Target, a cyclophilin TM1367-like domain-containing protein from Bacillota: MLEGRAVYLKLTFHGVSFYAALLEDKAPIMCAELKKACPFEARLTYAKICDNEIVFQAPVSKYVVENPVYSVKGHIAYYGPKHSVCIWFGDTPSLGACDLFALLVDEDIPRFAEEAQKVWDTRGEAIRVELCEEVGA

Starting design, a 91-residue minibinder: SDDYLNVIIVVYVGGKKKKITQREFKKEVKKYLKKQLKKAKKNNPEVSDEQIDKYVEDIDDILGQEGVDMDKLKKNIEKNVDKIIEDVKKQ

The predicted pose of the binder on its target:
Amino acid sequence: MLEGRAVYLKLTFHGVSFYAALLEDKAPIMCAELKKACPFEARLTYAKICDNEIVFQAPVSKYVVENPVYSVKGHIAYYGPKHSVCIWFGDTPSLGACDLFALLVDEDIPRFAEEAQKVWDTRGEAIRVELCEEVGA
Amino acid sequence: SDDYLNVIIVVYVGGKKKKITQREFKKEVKKYLKKQLKKAKKNNPEVSDEQIDKYVEDIDDILGQEGVDMDKLKKNIEKNVDKIIEDVKKQ
């Protein structure tokens, strides 16, 4: 595992990879679970009720909320009872508090938003989730 | 799994706290979405109530977050209804 180094999520869908910095200081439990669970594939969907949000389920069993935040563009948060990872990519913030564990790198946000918007029309598609030590890996 | 449906969350209705289950949250959201889609039929005459009911029943990505303002959620649904009724046509 990638101990003692900055660790990123690598999210791949539509043939494009995006990177998010794990918040190991604020969300140590989620980050530890991801180090055990990654890599994995999941079904990525658009949260049409909420807008500007895409969602997938992670093979992580975490029910404690450790970093509750009302999320905005670039935030990645977790909901344990449904094992859901939620990612906000536009101007519509989360409607409630979320357990924030990662932040999309700023440089990725514009392209992420373009690709995430397309998830509306796919009605479910594959996303690959990996850990890496560097952006661009 | 549907174990999460029994989880209790706090939401806000008219500024006041209310405790509901995820099951109740999902039911209320689906009910409001159906209402908005059925109103949108006046500009989408090819869409039937049956198509709307089927579409809404098949939604599996509704999740209530702690502290949700239900009035704001309803406004989000209203904002998106025209895009969602296009999905109803495509199913």

The site on the target comprised the Tyr46–Val55 stretch, the strand and loop residues from Tyr79 to Trp88, a loop running through Thr92–Cys98, and a patch around Trp120 and Arg123. The binder faced it mainly with a long central loop and helix 4. Nothing was measured in the laboratory: all structures were predicted, and each effect was judged from the computed interface. All changes were in the binder, and each variant was built on and compared with the best design so far.

## Variant 1

The change p.Lys79Ala was predicted to be neutral and was not kept. In binder helix 4, Lys79 had formed a salt bridge with target Asp51 and a hydrogen bond with target Thr92. Alanine made neither, suggesting that both were dispensable.

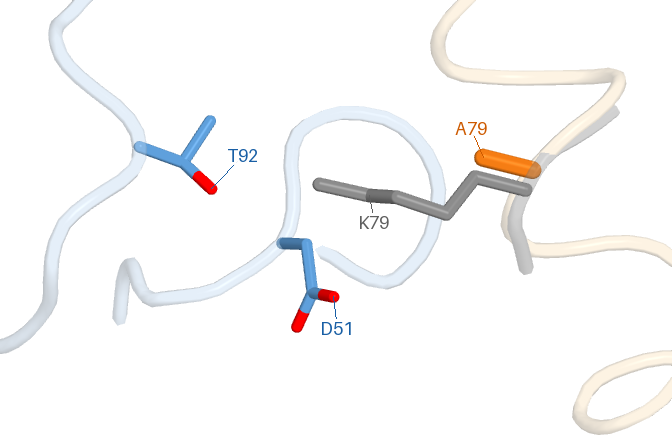
Close-up of p.Lys79Ala with target Asp51 and Thr92, showing the old side chain in gray, the new one in orange and target residues in blue. These views use one predicted model apiece and draw its polar contacts as dashes; only those that persist from model to model count as bonds in the text.

## Variant 2

With p.Ile9Leu/p.Gln22Arg, predicted binding was essentially unchanged, and the pair was set aside. Binder Ile9, in strand 1, had only grazed target Tyr79, and leucine made no lasting contact. In helix 2, arginine preserved the hydrogen bond from binder position 22 to that tyrosine, but its charge found no acidic partner on the target.

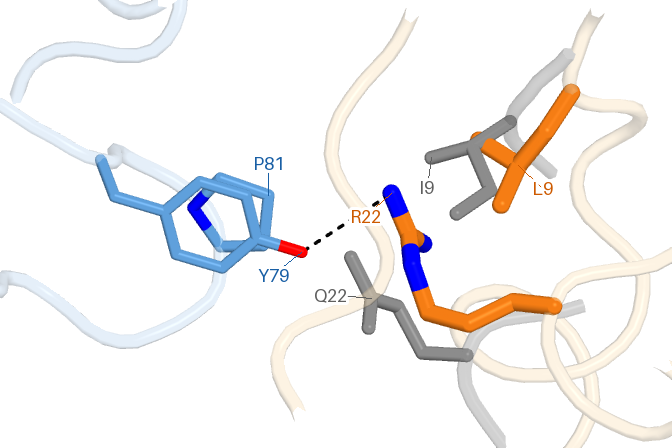
Close-up of p.Ile9Leu/p.Gln22Arg with target Tyr79 and Pro81.

## Variant 3

The pair p.Leu33Glu/p.Val68Leu gave a large predicted loss. In binder helix 2, Leu33 had rested against target Ile49, whereas glutamate did not; loop position 68 still touched target Leu95. Binder Asn76 also lost its hydrogen bond to the target Cys50 backbone. Replacing a hydrophobic contact with a charge was a plausible cause, although neither change was tested alone.

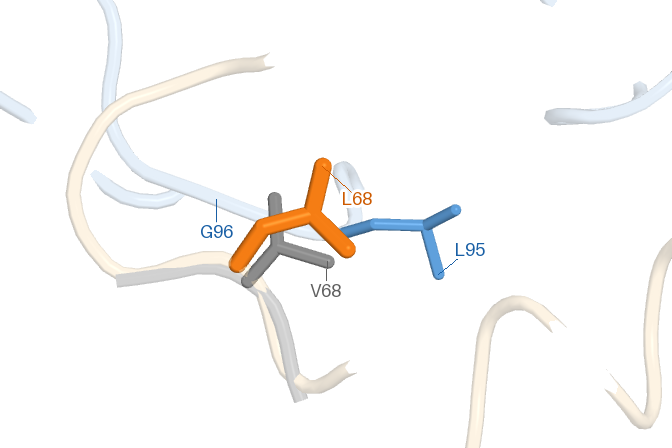
Close-up of p.Val68Leu with target Leu95 and Gly96.

## Variant 4

The modelled interface held level with p.Ile9Ala/p.Asp61Glu, which was not retained. Alanine gave up the binder's marginal strand contact with target Tyr79. In the loop, the longer Glu61 settled against target Ala47, which aspartate had only brushed, while binder Leu63 slipped off target Tyr79.

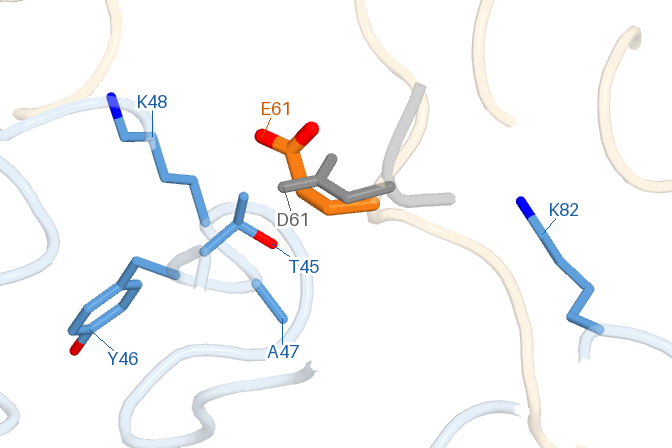
Close-up of p.Asp61Glu with target Thr45, Tyr46, Ala47, Lys48 and Lys82.

## Variant 5

The design carrying p.Gln91Tyr was predicted to bind more weakly. The binder's terminal glutamine had made only glancing contact with target Arg123, and tyrosine found no stable partner. These small contact differences did not explain the result.

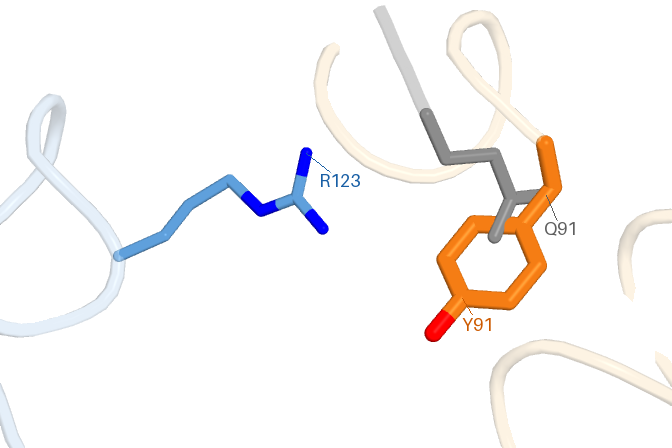
Close-up of p.Gln91Tyr with target Arg123.

## Variant 6

No appreciable predicted effect followed p.Asn76Leu/p.Lys79Ile, so the starting design remained in place. In binder helix 4, Leu76 exchanged a hydrogen bond to the target Cys50 backbone for packing against target Cys50, Asp51 and Leu95, perhaps an even trade. Binder Ile79, like alanine earlier, relinquished the lysine's polar contacts.

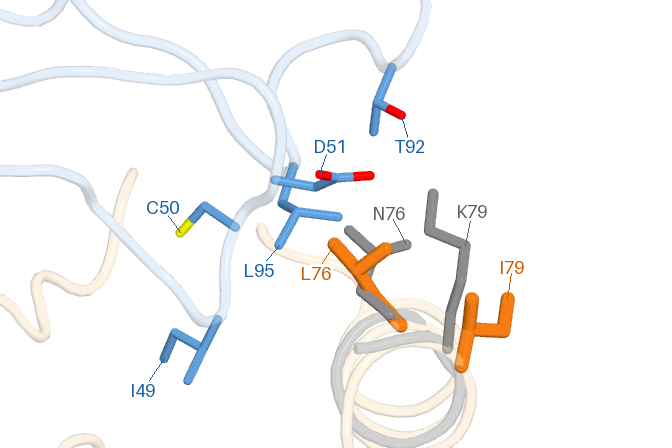
Close-up of p.Asn76Leu/p.Lys79Ile with target Ile49, Cys50, Asp51, Thr92 and Leu95.

## Variant 7

The pair p.Ile59Leu/p.Leu63Lys produced a predicted gain and became the best design so far. In the binder loop, Leu63 had lain against target Tyr79 and Lys82. Lysine kept the tyrosine contact, reached target Cys86 and formed a salt bridge with target Glu53. Binder Leu59 newly skimmed target Ile49, and binder Tyr4 gained a hydrogen bond to target Tyr79. Lysine's combination of a nonpolar stem and a charged tip probably suited this spot, though its contribution was not isolated.

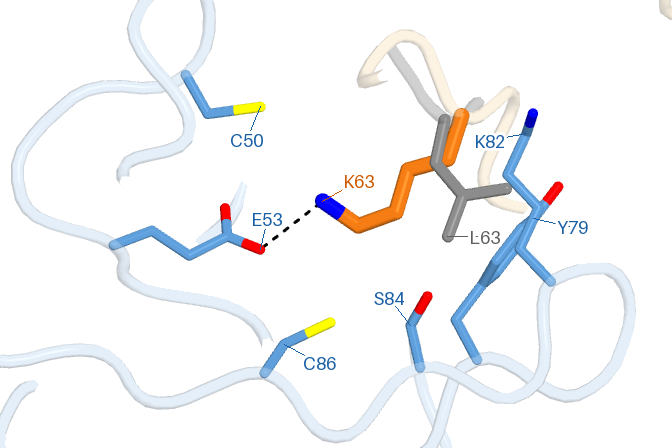
Close-up of p.Leu63Lys with target Glu53, Tyr79, Lys82 and Cys86.

## Variant 8

The change p.Glu66Leu was predicted to be deleterious. This binder loop position kept its main-chain hydrogen bond with target Ala97, and leucine added packing against target Val65 and Ala97. Farther away, target Asp51 switched salt-bridge partners from binder Lys79 to Lys83. The contacts offered no clear reason for the decline.

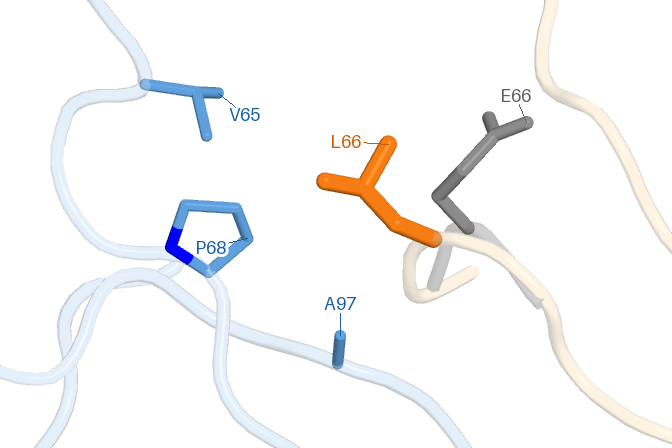
Close-up of p.Glu66Leu with target Val65, Pro68 and Ala97.

## Variant 9

With p.Gln65Arg, the binder was predicted to bind more tightly, and the change was carried forward. In the binder loop, Gln65 had touched target Tyr79, Gly96 and Cys98 and hydrogen-bonded to the Gly96 backbone. Arginine gave up that bond but kept the packing, extended it to target Trp88 and formed another salt bridge with target Glu53. Its length and charge appeared to match an acidic group flanked by aromatic rings.

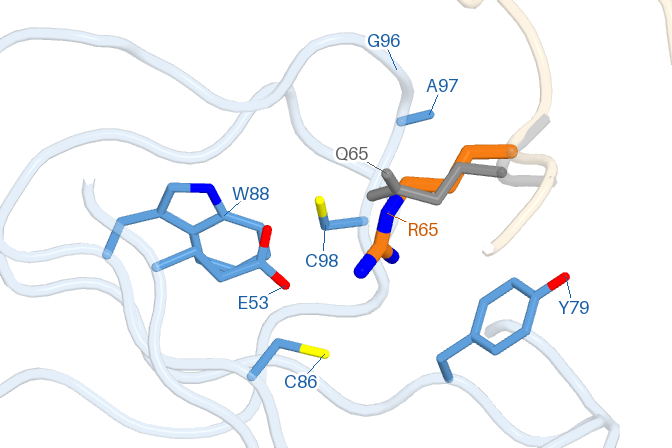
Close-up of p.Gln65Arg with target Glu53, Tyr79, Trp88, Gly96 and Cys98.

## Variant 10

The modelled interface deteriorated with p.Arg65Gly. Lacking a side chain, binder Gly65 lost the salt bridge and aromatic packing and merely brushed target Gly96 and Ala97. Binder Tyr4 also disengaged from target Tyr79. The result supported a contribution from the arginine side chain, although added loop flexibility may also have mattered.

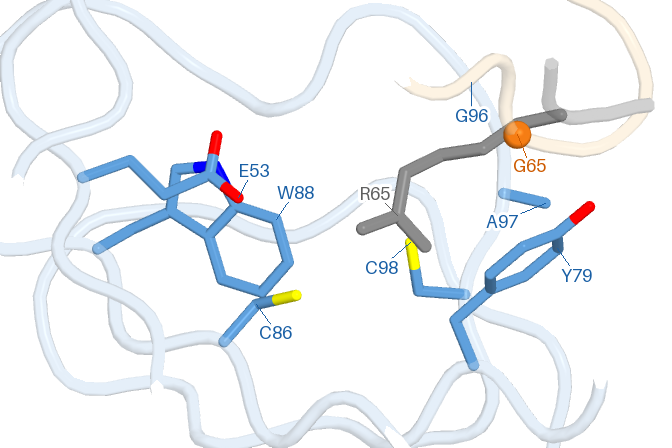
Close-up of p.Arg65Gly with target Glu53, Tyr79, Trp88, Gly96 and Ala97.

## Variant 11

The p.Tyr4His/p.Asn76Asp variant was predicted to bind far worse. In binder helix 1, Tyr4 had hydrogen-bonded to target Tyr79 and lain against it, Pro81 and Lys82; the smaller histidine scarcely reached Pro81. Binder Asp76 lost the hydrogen bond to the target Cys50 backbone and placed a negative charge near target Asp51. Either change could have been responsible.

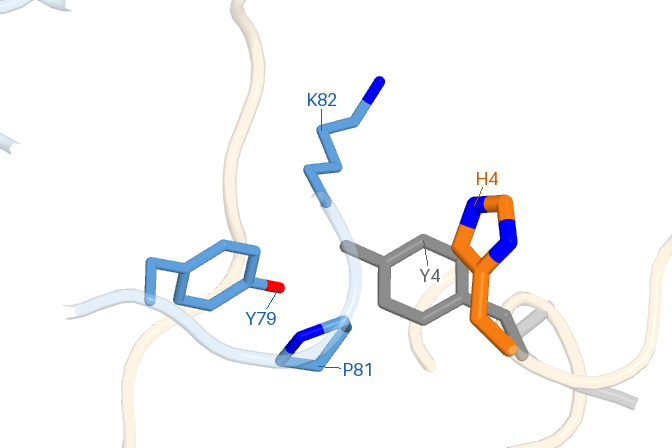
Close-up of p.Tyr4His with target Tyr79, Pro81 and Lys82.

## Variant 12

A large predicted loss accompanied p.Lys63His/p.Arg65Phe. Both new rings in the binder loop touched target Tyr79, and phenylalanine retained the arginine's other packing partners, including target Trp88. However, both salt bridges to target Glu53 disappeared, as did binder Tyr4's contacts with target Tyr79. Aromatic packing apparently could not replace charge pairing.

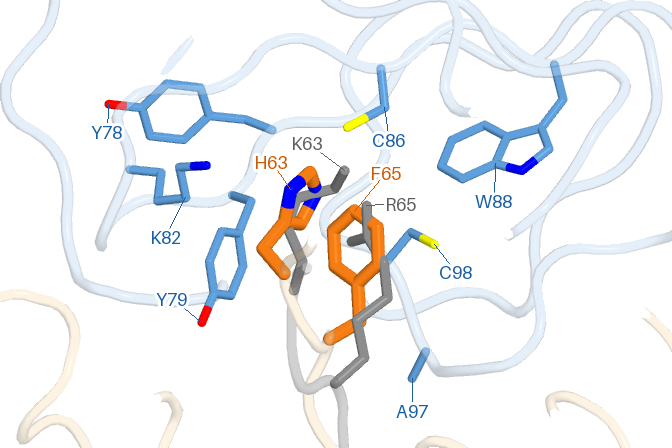
Close-up of p.Lys63His/p.Arg65Phe with target Tyr79, Lys82, Cys86, Trp88 and Cys98.

## Variant 13

Predicted binding weakened with p.Arg65Ile/p.Asp69Met. Binder Ile65 stayed against target Tyr79 and Gly96–Cys98 but reached neither Glu53 nor Trp88. Farther along the binder loop, Met69 kept the main-chain hydrogen bond with target Leu95 and added contact with target Tyr70. Losing the arginine seemed the likelier cause, in line with the glycine result.

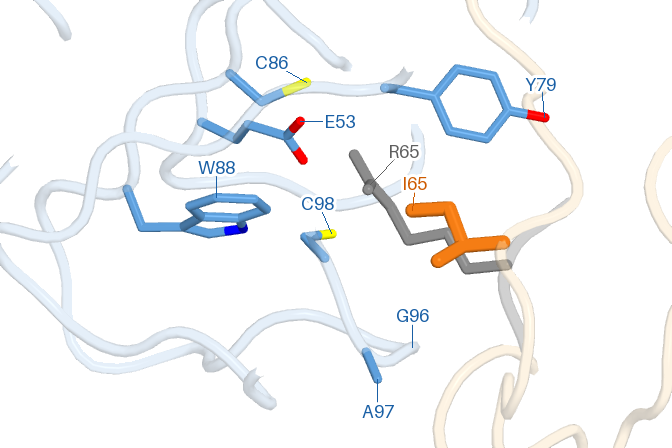
Close-up of p.Arg65Ile with target Glu53, Tyr79, Trp88, Gly96 and Cys98.

## Variant 14

The single change p.Gly64Ile was predicted to be strongly deleterious. The binder backbone at this position still hydrogen-bonded to target Tyr79, but binder Tyr4 lost its contacts with target Tyr79 and Lys82. A branched side chain between the loop's two basic residues may have crowded the site or disfavored a backbone shape accessible to glycine.

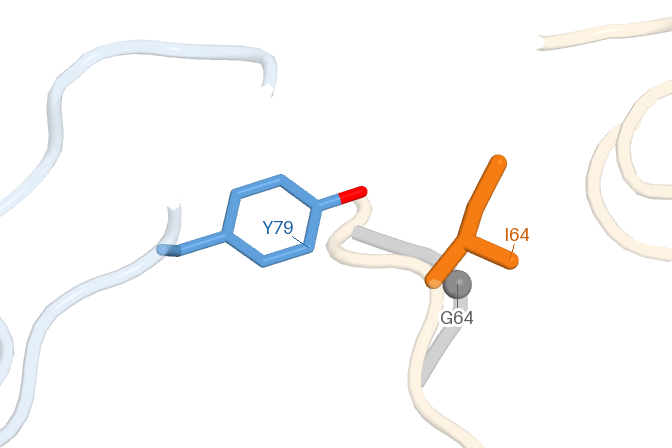
Close-up of p.Gly64Ile with target Tyr79.

## Variant 15

The design with p.Gln22Phe/p.Lys63Ile was predicted to bind worse. Binder Phe22 lay against target Tyr79 and Lys82 in place of a hydrogen bond, and binder Ile63 touched target Val55 and Tyr79 but could not pair with Glu53. Binder Tyr4 and Gly64 also lost their hydrogen bonds to target Tyr79. Together, the new nonpolar contacts seemed a poor substitute for this polar network.

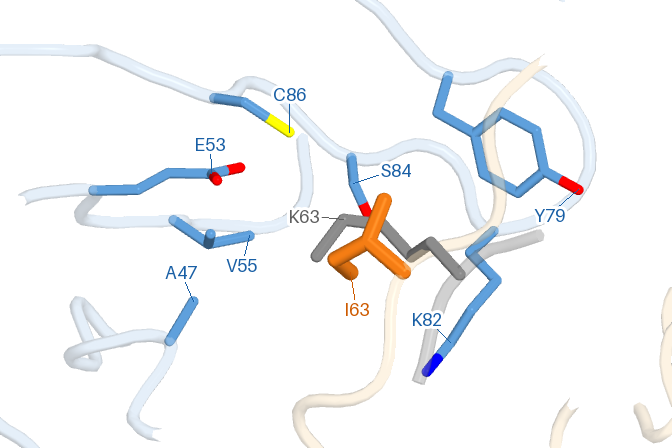
Close-up of p.Lys63Ile with target Glu53, Val55, Tyr79 and Cys86.

## Variant 16

The modelled interface improved with p.Val68Thr/p.Asn76Gln, making this the best design so far. Binder Thr68, similar in shape to valine, remained against target Leu95. Binder Gln76 kept the hydrogen bond to the target Cys50 backbone and added packing against target Cys50, Thr92 and Leu95. Binder Asn80 gained hydrogen bonds to the target backbone at Lys48 and Ile49, while binder Lys79 lost its salt bridge. Glutamine may have combined asparagine's bonding with leucine's reach, but the two changes were not separated.

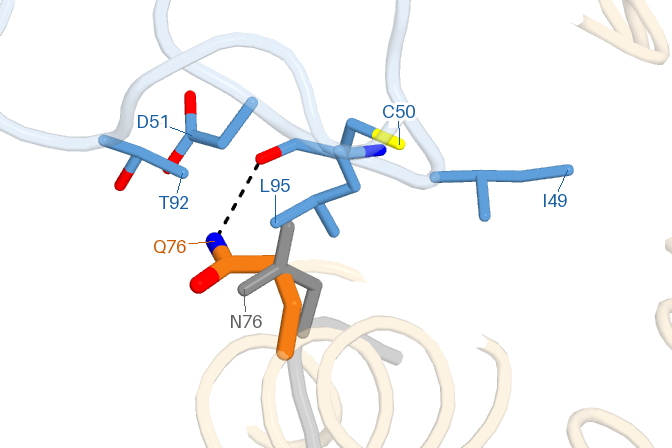
Close-up of p.Asn76Gln with target Ile49, Cys50, Thr92 and Leu95.

## Variant 17

The pair p.Arg65Tyr/p.Gln76Leu resulted in a predicted loss. Binder Tyr65 preserved the arginine's packing but offered target Glu53 only an uncharged hydrogen bond. Binder Leu76 touched target Asp51 and Leu95 and gave up Cys50 and Thr92. Binder Tyr4 again left target Tyr79. Both changed positions had surrendered a polar interaction, so either may have contributed.

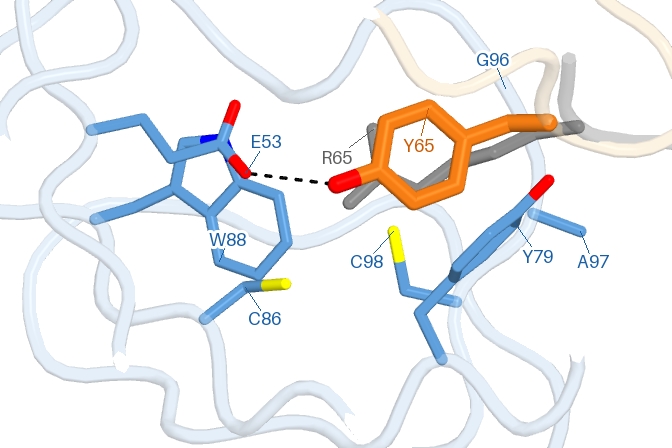
Close-up of p.Arg65Tyr with target Glu53, Tyr79, Trp88, Gly96 and Cys98.

## Variant 18

Binding was predicted to be weaker with p.Ile84Pro. Proline still touched target Trp120, but binder Gln76 separated from target Cys50 and binder Leu59 from target Ile49. Proline cannot donate a helical backbone hydrogen bond and may have distorted helix 4.

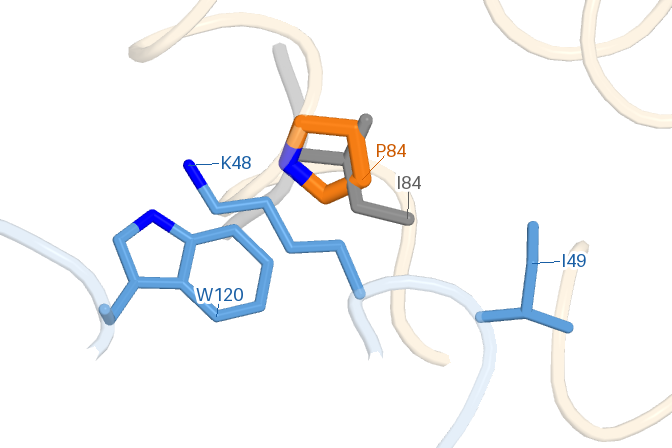
Close-up of p.Ile84Pro with target Lys48, Ile49 and Trp120.

## Variant 19

The modelled interface deteriorated sharply with p.Tyr4Trp/p.Asp87Gln. Binder Trp4 retained contact with target Pro81 and Lys82 but not Tyr79. In binder helix 4, Asp87 had formed salt bridges with target Lys48 and Arg123 and a hydrogen bond with target Trp120. Glutamine kept the packing but hydrogen-bonded only to target Lys48. Neutralizing an acid between two basic residues was plausibly costly, though the tryptophan's share was unresolved.

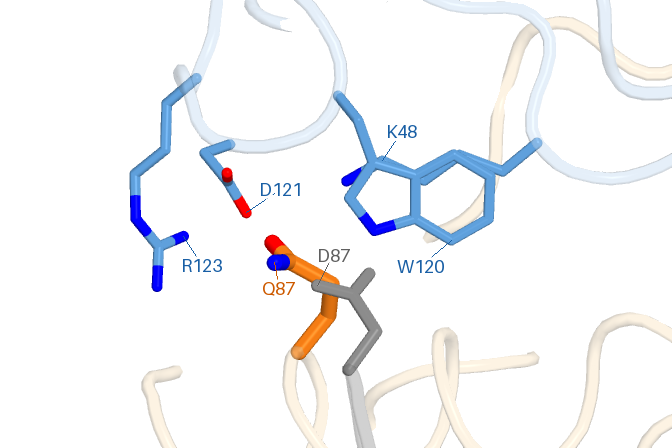
Close-up of p.Asp87Gln with target Lys48, Trp120, Asp121 and Arg123.

## Final design and preferences of the site

The best design overall was variant 16, carrying p.Ile59Leu/p.Leu63Lys/p.Gln65Arg/p.Val68Thr/p.Asn76Gln. It had a confidently modelled interface and was predicted to bind far better than the starting design.

Final sequence: SDDYLNVIIVVYVGGKKKKITQREFKKEVKKYLKKQLKKAKKNNPEVSDEQIDKYVEDLDDIKGREGTDMDKLKKQIEKNVDKIIEDVKKQ

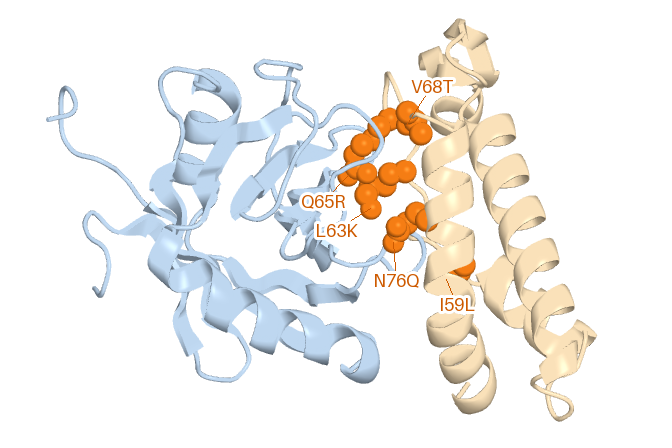
The final complex, with the target in pale blue, the binder in pale orange and side chains differing from the start as orange spheres.

The predictions favored long, basic side chains at binder positions 63 and 65, pairing with target Glu53 while lying against its aromatic neighbors; the evidence was clearest for Arg65. They also favored glycine between them and, less directly, tyrosine at binder position 4 beside target Tyr79. Binder residues 66 and 69 held the target's Leu95–Ala97 loop through main-chain bonds.

Mostly on the evidence of paired changes, the preferred binder had hydrophobic residues facing target Ile49, a neutral amide at position 76 reaching the target Cys50 backbone, and an acid at position 87 between target Lys48 and Arg123. Binder positions 9 and 79 appeared tolerant. The predictions argued against uncharged replacements for the basic pair, a branched residue at 64, proline within helix 4, and added hydrophobic bulk at 66 or 91.